Mutations in an antibody Fv designed against glycine cleavage system protein H

The target was glycine cleavage system protein H from Streptomycetaceae: MANIPTDRRYADTGEWARWESDGSVTVGFSAPLAKAEDSRDEMLVLVLPEVGRTVRAEEEVDGWESVLRAGQYHSPVGGQVTAVNQQVSEDPGYISFDPYEVWIFKIKPSSRTDFDDLQDAAAYTAYIAEPE

The starting Fv, numbered sequentially along each chain, was: VH: DVQLQESGPSLVKPSQTLSLTCSVTGDSLIGYMRSWIRKFPGNRLEYMGYVSAMGHTLYNPSLKSRISITRDTSKNQYYLDLNSVTTEDTATYYCANGNVDYWGQGTLVTVSA VL: DIVLTQSPATLSVTPGNSVSLSCRASQSVYSSLHWYQQKSHESPRLLIKATTELVSGIPSRFSGSGSGTDFTLSINSVETEDFGMYFCQQSLGNLLTFGGGTKLEIK

This is the structural model for those sequences.
Amino acid sequence: MANIPTDRRYADTGEWARWESDGSVTVGFSAPLAKAEDSRDEMLVLVLPEVGRTVRAEEEVDGWESVLRAGQYHSPVGGQVTAVNQQVSEDPGYISFDPYEVWIFKIKPSSRTDFDDLQDAAAYTAYIAEPE
Amino acid sequence: DVQLQESGPSLVKPSQTLSLTCSVTGDSLIGYMRSWIRKFPGNRLEYMGYVSAMGHTLYNPSLKSRISITRDTSKNQYYLDLNSVTTEDTATYYCANGNVDYWGQGTLVTVSA
Amino acid sequence: DIVLTQSPATLSVTPGNSVSLSCRASQSVYSSLHWYQQKSHESPRLLIKATTELVSGIPSRFSGSGSGTDFTLSINSVETEDFGMYFCQQSLGNLLTFGGGTKLEIK
Repeated sequence: MANIPTDRRYADTGEWARWESDGSVTVGFSAPLAKAEDSRDEMLVLVLPEVGRTVRAEEEVDGWESVLRAGQYHSPVGGQVTAVNQQVSEDPGYISFDPYEVWIFKIKPSSRTDFDDLQDAAAYTAYIAEPE
Repeated sequence: DVQLQESGPSLVKPSQTLSLTCSVTGDSLIGYMRSWIRKFPGNRLEYMGYVSAMGHTLYNPSLKSRISITRDTSKNQYYLDLNSVTTEDTATYYCANGNVDYWGQGTLVTVSA
Repeated sequence: DIVLTQSPATLSVTPGNSVSLSCRASQSVYSSLHWYQQKSHESPRLLIKATTELVSGIPSRFSGSGSGTDFTLSINSVETEDFGMYFCQQSLGNLLTFGGGTKLEIK
């Protein structure tokens, strides 16, 4: 069972958000979002947002594709995109193996409230363990 | 069963465009990503690129401005265009599914004056 | 590009003996390393996925091991049907790459 880092918060859709000391928010994928069910199903395509784009909390940002699956990802908080991790779009397979070490984009949040509404690590751990 | 079949010319002259079609029959097992791979004389394999289910493409940098991979999903056909060929492009060309576990039979293309 | 280097280039073996084929990656590919067999006049066939996972229908005499940058395909008690080319392939990067191949031939 993978450890869920306690230095960040989690959206229901599986993105993590870490509030940085400079007031920005760093966004990435948690293991449940990034993890391939099939061992040959690493992430191959990750479409990054444009820097300068304004998004709302829970807004769909763009998509990802693995060899066998496709999906979307969302912004956990509202704000303006300030940076993207171009290197991860070139080698997105690292997300599938090191999701908590690989960031996707950074955002200047419009308010703290969006971040405070996210799940902490304990709540997210319980959330992903629920049977369906 | 899914079957992949390459078709196109077996002989192309230098400086021309090599154009191949991959026809897919049967039910797709998983996804619609399609890859092109070629095998040179001497048994070296080169991954050429893919078109994804959502229409994204990735091309091997060694081929970058010369290659185009397109598709017609309504016909289950995938296309390879390789521009400005030389004799060094002589190879057997394969199409494959996205995880490269199902390969076509391959088609030998010779580039010769 | 993630470069895969296979060794040896050619391996001669008497049927019944066991062999190991090596694949080395230029950077860690974690477990995203796969093995293919290609016999004369045939398309490549997947044998092992994700370093160790035997594909359904592949004989149990085939096995894979390794991690990170160093990987091995083992064939226990080689049979005459096993002769041909063997390639490793990685899927960590968005550009998939193959090794140069090992030719397994009768001694």

All structures and effects on binding were computed predictions, not measurements.

In trial 1, heavy-chain M33→A + light-chain G93→S gave stronger predicted binding than the starting design, the initial reference. Shortening position 33 in CDR-H1 removed its packing against target L44, and its backbone instead hydrogen-bonded to that of target V67. In CDR-L3, the serine turned a glancing contact with target D91 into a hydrogen bond. Either change could have helped, and both were carried forward.

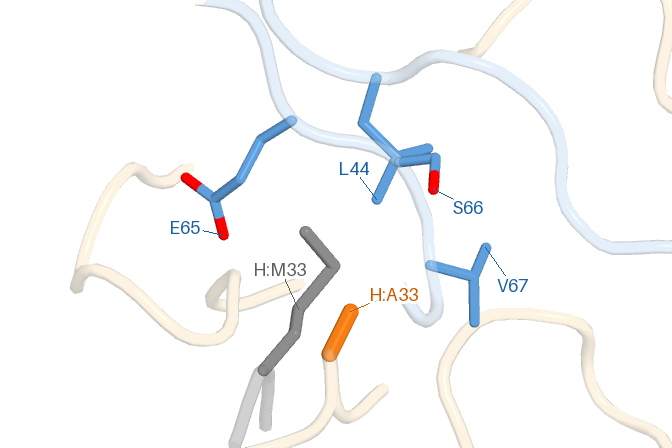
Heavy-chain M33→A (old side chain gray, new orange) with target L44 and V67 (blue). In every panel, a dashed line is a polar contact in that particular model; the description keeps to bonds found in a majority of the models.

In trial 2, heavy-chain A53→I + light-chain L92→I was predicted to be roughly neutral for binding. Heavy-chain I53, in CDR-H2, kept its backbone hydrogen bond to target E65 and added packing against target L68 and R69. Light-chain I92 stayed against target Y94 and F97 and also engaged target G93, but light-chain Q89 lost its hydrogen bond to target R40. Neither mutation was retained.

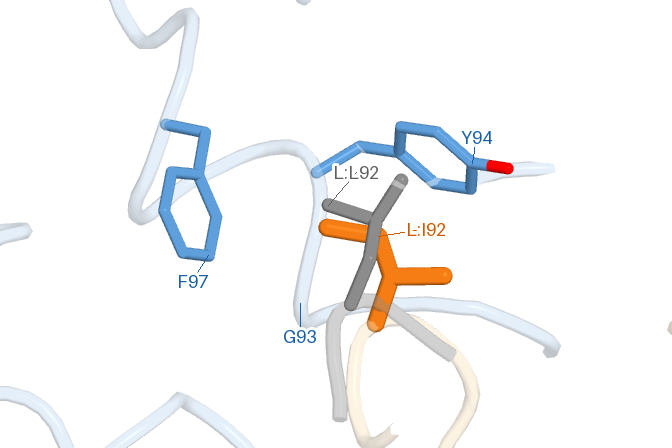
Light-chain L92→I with target G93, Y94 and F97.

Under heavy-chain Y32→I + A53→I + M54→R, in trial 3, the modelled interface became stronger. I32 covered target L68 as the tyrosine had, and I53 reached target L68, R69 and A70. R54 preserved the methionine's contacts with target E65, lay against target A70 and hydrogen-bonded to the backbone of target W64 and G71. Arginine's reach and multiple donors plausibly suited this exposed backbone, although its contribution was not isolated. This variant became the reference.

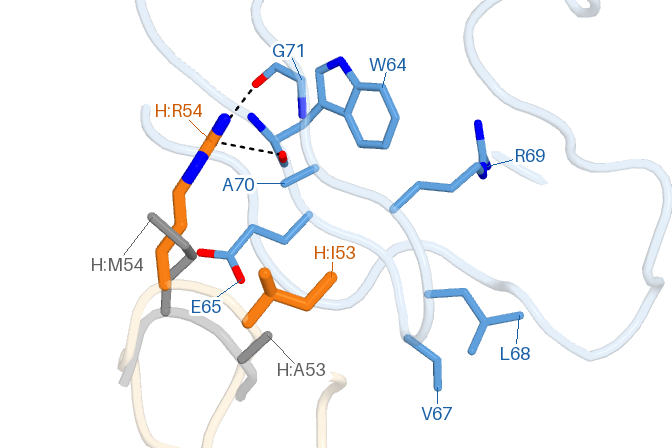
Heavy-chain M54→R + A53→I with target W64, E65, L68, R69 and G71.

In trial 4, the heavy-chain Y50→W + light-chain N94→K variant was predicted to engage the target less strongly than the reference did. Both original residues hydrogen-bonded to the backbone of target L44, and neither replacement did. The tryptophan packed against target L44 and V45, while the lysine bonded to the backbone of target S89 and E90, apparently a poor exchange. The reference was unchanged.

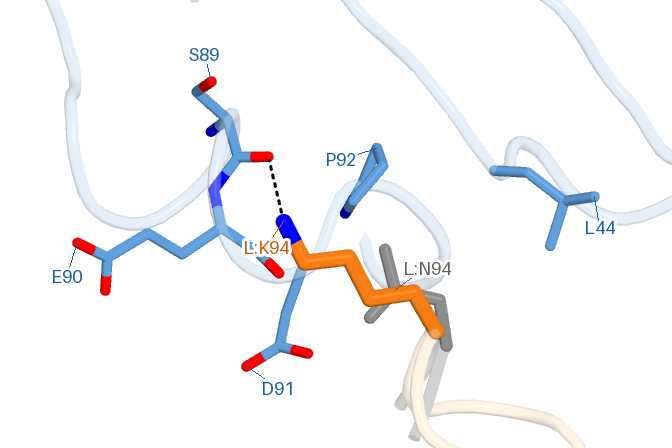
Light-chain N94→K with target L44, S89 and E90.

Trial 5 assessed light-chain S32→P + K49→H, whose computed binding was much weaker than the reference's. In CDR-L1, proline still touched target F97 but could not replace the serine's hydrogen bond to target E42. The framework histidine stayed against target R40 but lacked the lysine's salt bridge to target D38. These polar losses probably outweighed new contacts elsewhere, and the pair was discarded.

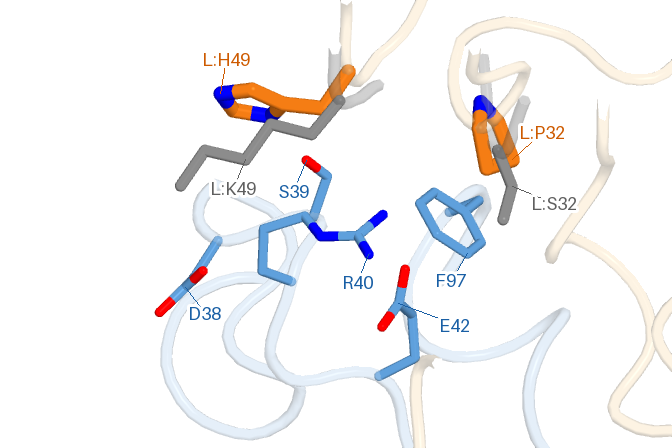
Light-chain K49→H + S32→P with target D38, R40, E42 and F97.

In trial 6, heavy-chain Y50→Q + I53→A was predicted to be highly detrimental to binding and was dropped. It removed the ring that lay against target L44 and the branched side chain spanning target L68, R69 and A70. Lost packing was a possible cause, but the complex could not be modelled reliably.

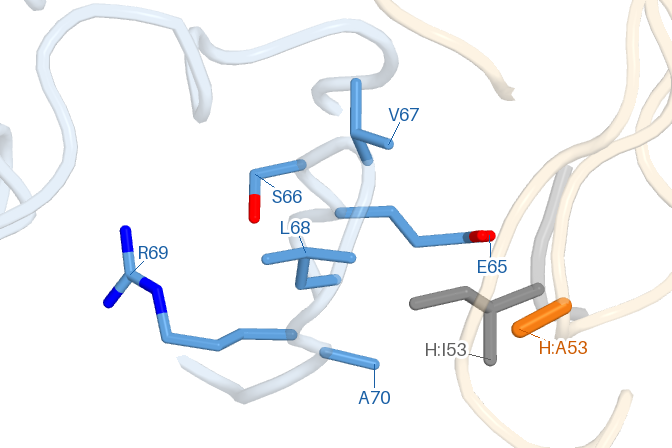
Heavy-chain I53→A, superimposed on the reference pose, with target L68, R69 and A70.

Under heavy-chain R54→L + light-chain S91→G + L92→R, in trial 7, the modelled interface became far weaker. Leucine could not reproduce the arginine's bonds to the backbone of target W64 and G71, and glycine lost the serine's bond to target E42. Light-chain R92 kept its packing against target Y94 and F97 and added a salt bridge to target D91, evidently too little to compensate. The reference stood.

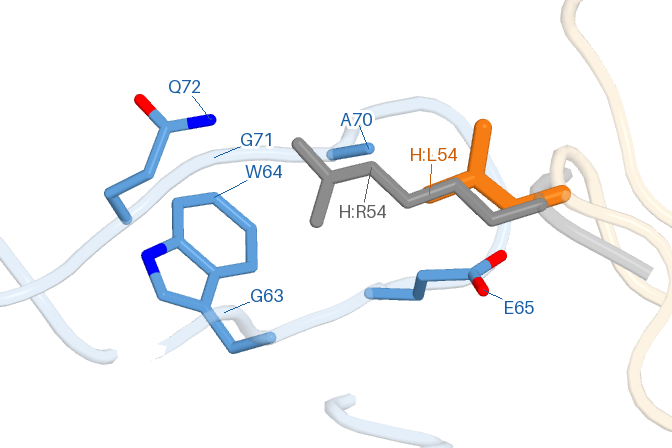
Heavy-chain R54→L with target W64, E65, A70 and G71.

In trial 8, the heavy-chain Y50→E + N99→S + light-chain N94→L variant was expected to bind much less strongly than the reference and was set aside. Heavy-chain Y50 and light-chain N94 had bonded to the backbone of target L44, while heavy-chain N99, in CDR-H3, had contacted target R40 and V67. No dependable binding arrangement emerged, so the new contacts were unknown.

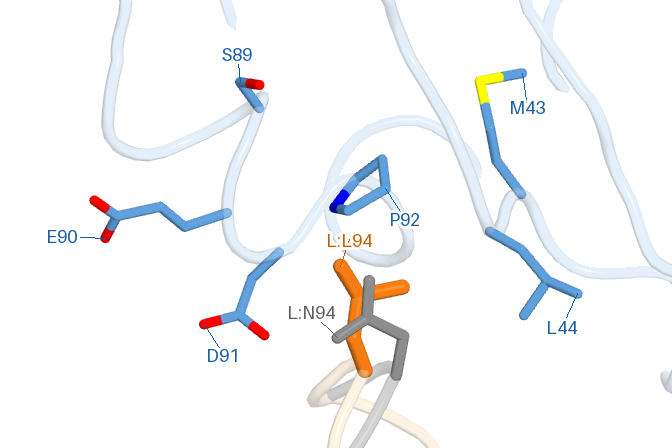
Light-chain N94→L, superimposed on the reference pose, with target L44, E90 and D91.

Trial 9 assessed heavy-chain I53→V + light-chain S32→I + A50→L, whose predicted binding fell far below the reference's. Valine shortened the side chain facing target L68 and R69, isoleucine removed a hydroxyl partner for target E42, and leucine added bulk in CDR-L2 near target S39. The Fv's placement was too uncertain to distinguish these effects, and none of the mutations was kept.

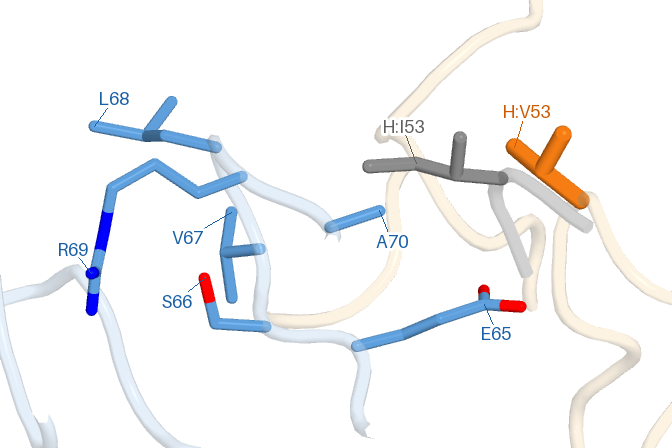
Heavy-chain I53→V with target L68, R69 and A70.

In trial 10, heavy-chain G31→S + V100→L was predicted to benefit binding. S31 grazed target L68, where glycine had made no consistent contact, and L100 remained as marginal to target R40 as the valine had been. Some interactions elsewhere disappeared, so the contacts did not explain the gain. Both mutations entered the reference.

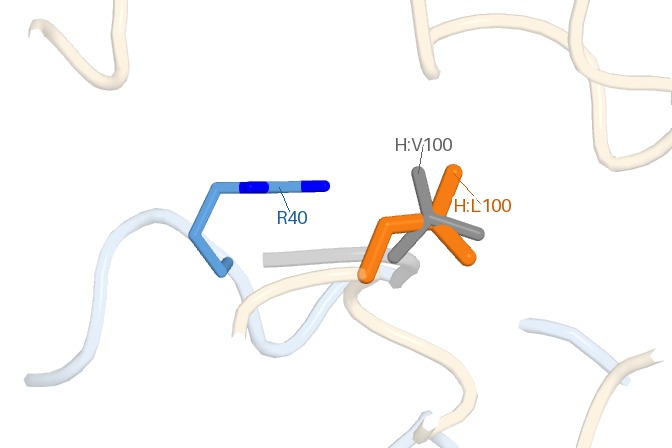
Heavy-chain V100→L with target R40.

Under heavy-chain S31→G + Y50→F + light-chain N94→F, in trial 11, the computed interface weakened greatly. Glycine gave up the faint contact with target L68. Heavy-chain F50 packed against target L44 and V45 but lacked the hydroxyl for the backbone bond. Light-chain F94 only brushed target D91, whereas asparagine had hydrogen-bonded to target L44, E90 and D91. Nonpolar rings seemed unable to replace these bonds, and the reference was retained.

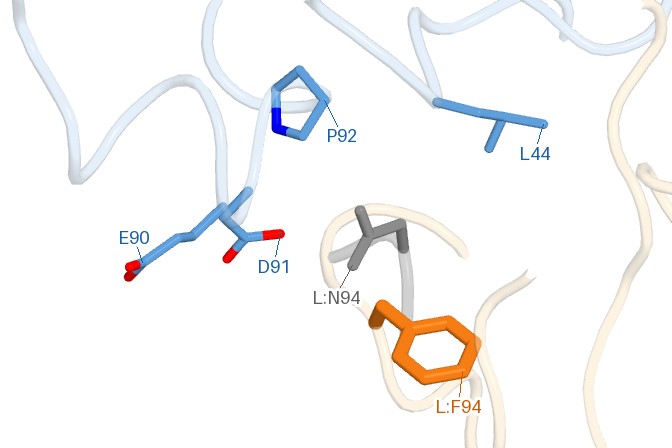
Light-chain N94→F with target L44, E90 and D91.

In trial 12, the heavy-chain I53→E + L100→A + light-chain S93→K variant was modelled as binding less strongly than the reference and was not adopted. Glutamate kept the backbone bond to target E65 but lost the packing against target L68 and R69, a plausible cost. Alanine, like leucine, scarcely met target R40. Lysine replaced the serine's hydrogen bond to target D91 with a salt bridge, without rescuing the combination.

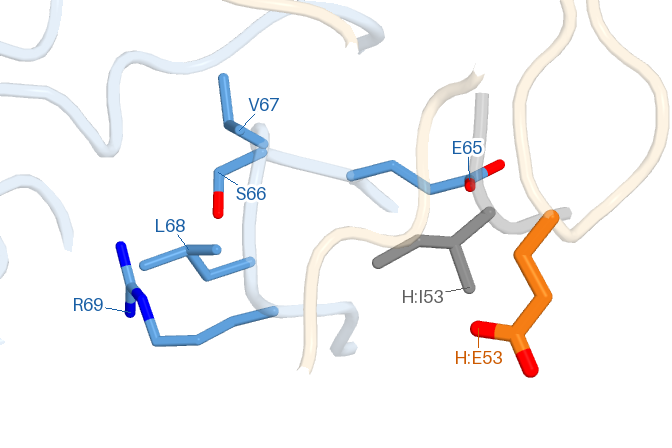
Heavy-chain I53→E with target E65, L68 and R69.

Trial 13 assessed light-chain H34→Y + S91→D, whose predicted binding was much weaker than the reference's. Tyrosine still lay against target R40 but lost the histidine's hydrogen bond to it. Aspartate formed a salt bridge with target R40 yet placed a negative charge beside target E42, the serine's former partner. Repulsion may have contributed to the accompanying shift in pose. The pair was discarded.

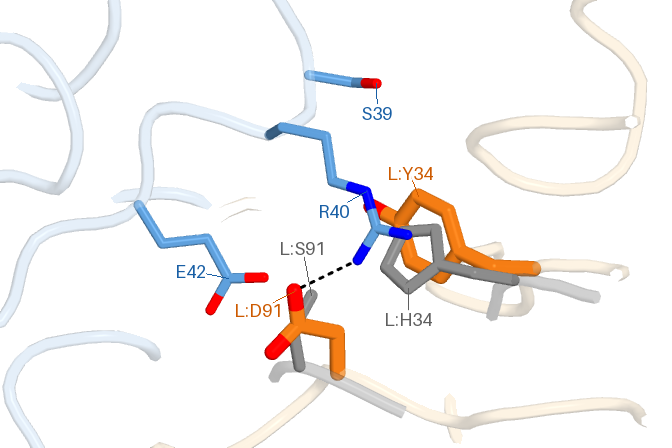
Light-chain S91→D + H34→Y with target R40 and E42.

In trial 14, heavy-chain Y50→S + H56→L + light-chain S91→W was expected to impair binding severely. Serine no longer reached target L44, and leucine stayed against target V45 without the histidine's bond to target E65. Tryptophan traded the hydrogen bond to target E42 for packing against target E42, L44 and V67. The added packing apparently could not offset these losses, and the reference stood.

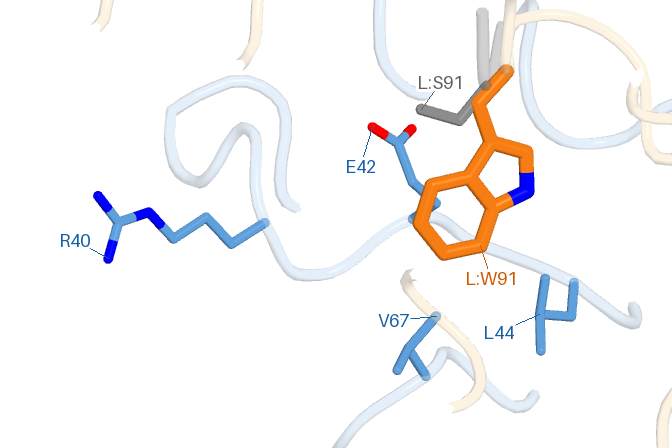
Light-chain S91→W with target E42, L44 and V67.

Under light-chain Y30→L + S91→T, in trial 15, the predicted interface became weaker. Leucine maintained contact with target F97 but lost the tyrosine's hydrogen bond to target D98, while threonine preserved the bond to target E42. Bonds from light-chain Q27 to target Y94 and light-chain E53 to target S39 also disappeared, perhaps adding to the cost. Neither mutation was kept.

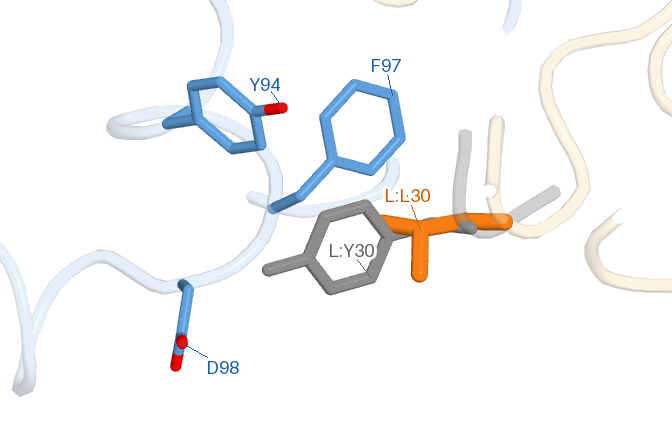
Light-chain Y30→L with target Y94, F97 and D98.

The best design came from trial 10 and carried heavy-chain G31→S + Y32→I + M33→A + A53→I + M54→R + V100→L + light-chain G93→S. Its interface was modelled with confidence, and its predicted binding far exceeded that of the starting design.

Its sequence was: VH: DVQLQESGPSLVKPSQTLSLTCSVTGDSLISIARSWIRKFPGNRLEYMGYVSIRGHTLYNPSLKSRISITRDTSKNQYYLDLNSVTTEDTATYYCANGNLDYWGQGTLVTVSA VL: DIVLTQSPATLSVTPGNSVSLSCRASQSVYSSLHWYQQKSHESPRLLIKATTELVSGIPSRFSGSGSGTDFTLSINSVETEDFGMYFCQQSLSNLLTFGGGTKLEIK

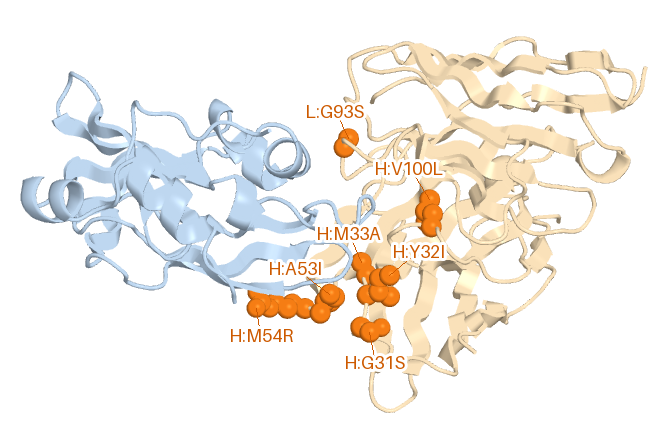
The final complex, with the target pale blue, the Fv pale orange and mutated side chains as orange spheres.

Overall, the predictions favored hydrogen bonds to the target's backbone and acidic side chains, supported by local packing, although no mutation was tested alone. Along target E65 to G71, they favored a small heavy-chain residue at 33, branched hydrophobic residues at 32 and 53, arginine at 54, and polar partners for target E65 at 52 and 56. The backbone of target L44 was best served by heavy-chain Y50 and light-chain N94, and target R40 by heavy-chain N99 and light-chain H34. In the light chain, they favored serines at 32 and 91 for target E42 and at 93 for target D91, with Y30 and L92 against target F97. They disfavored combinations that removed these hydrogen-bonding groups, reduced packing at heavy-chain 53, or put bulk or negative charge beside target E42, even when new salt bridges formed.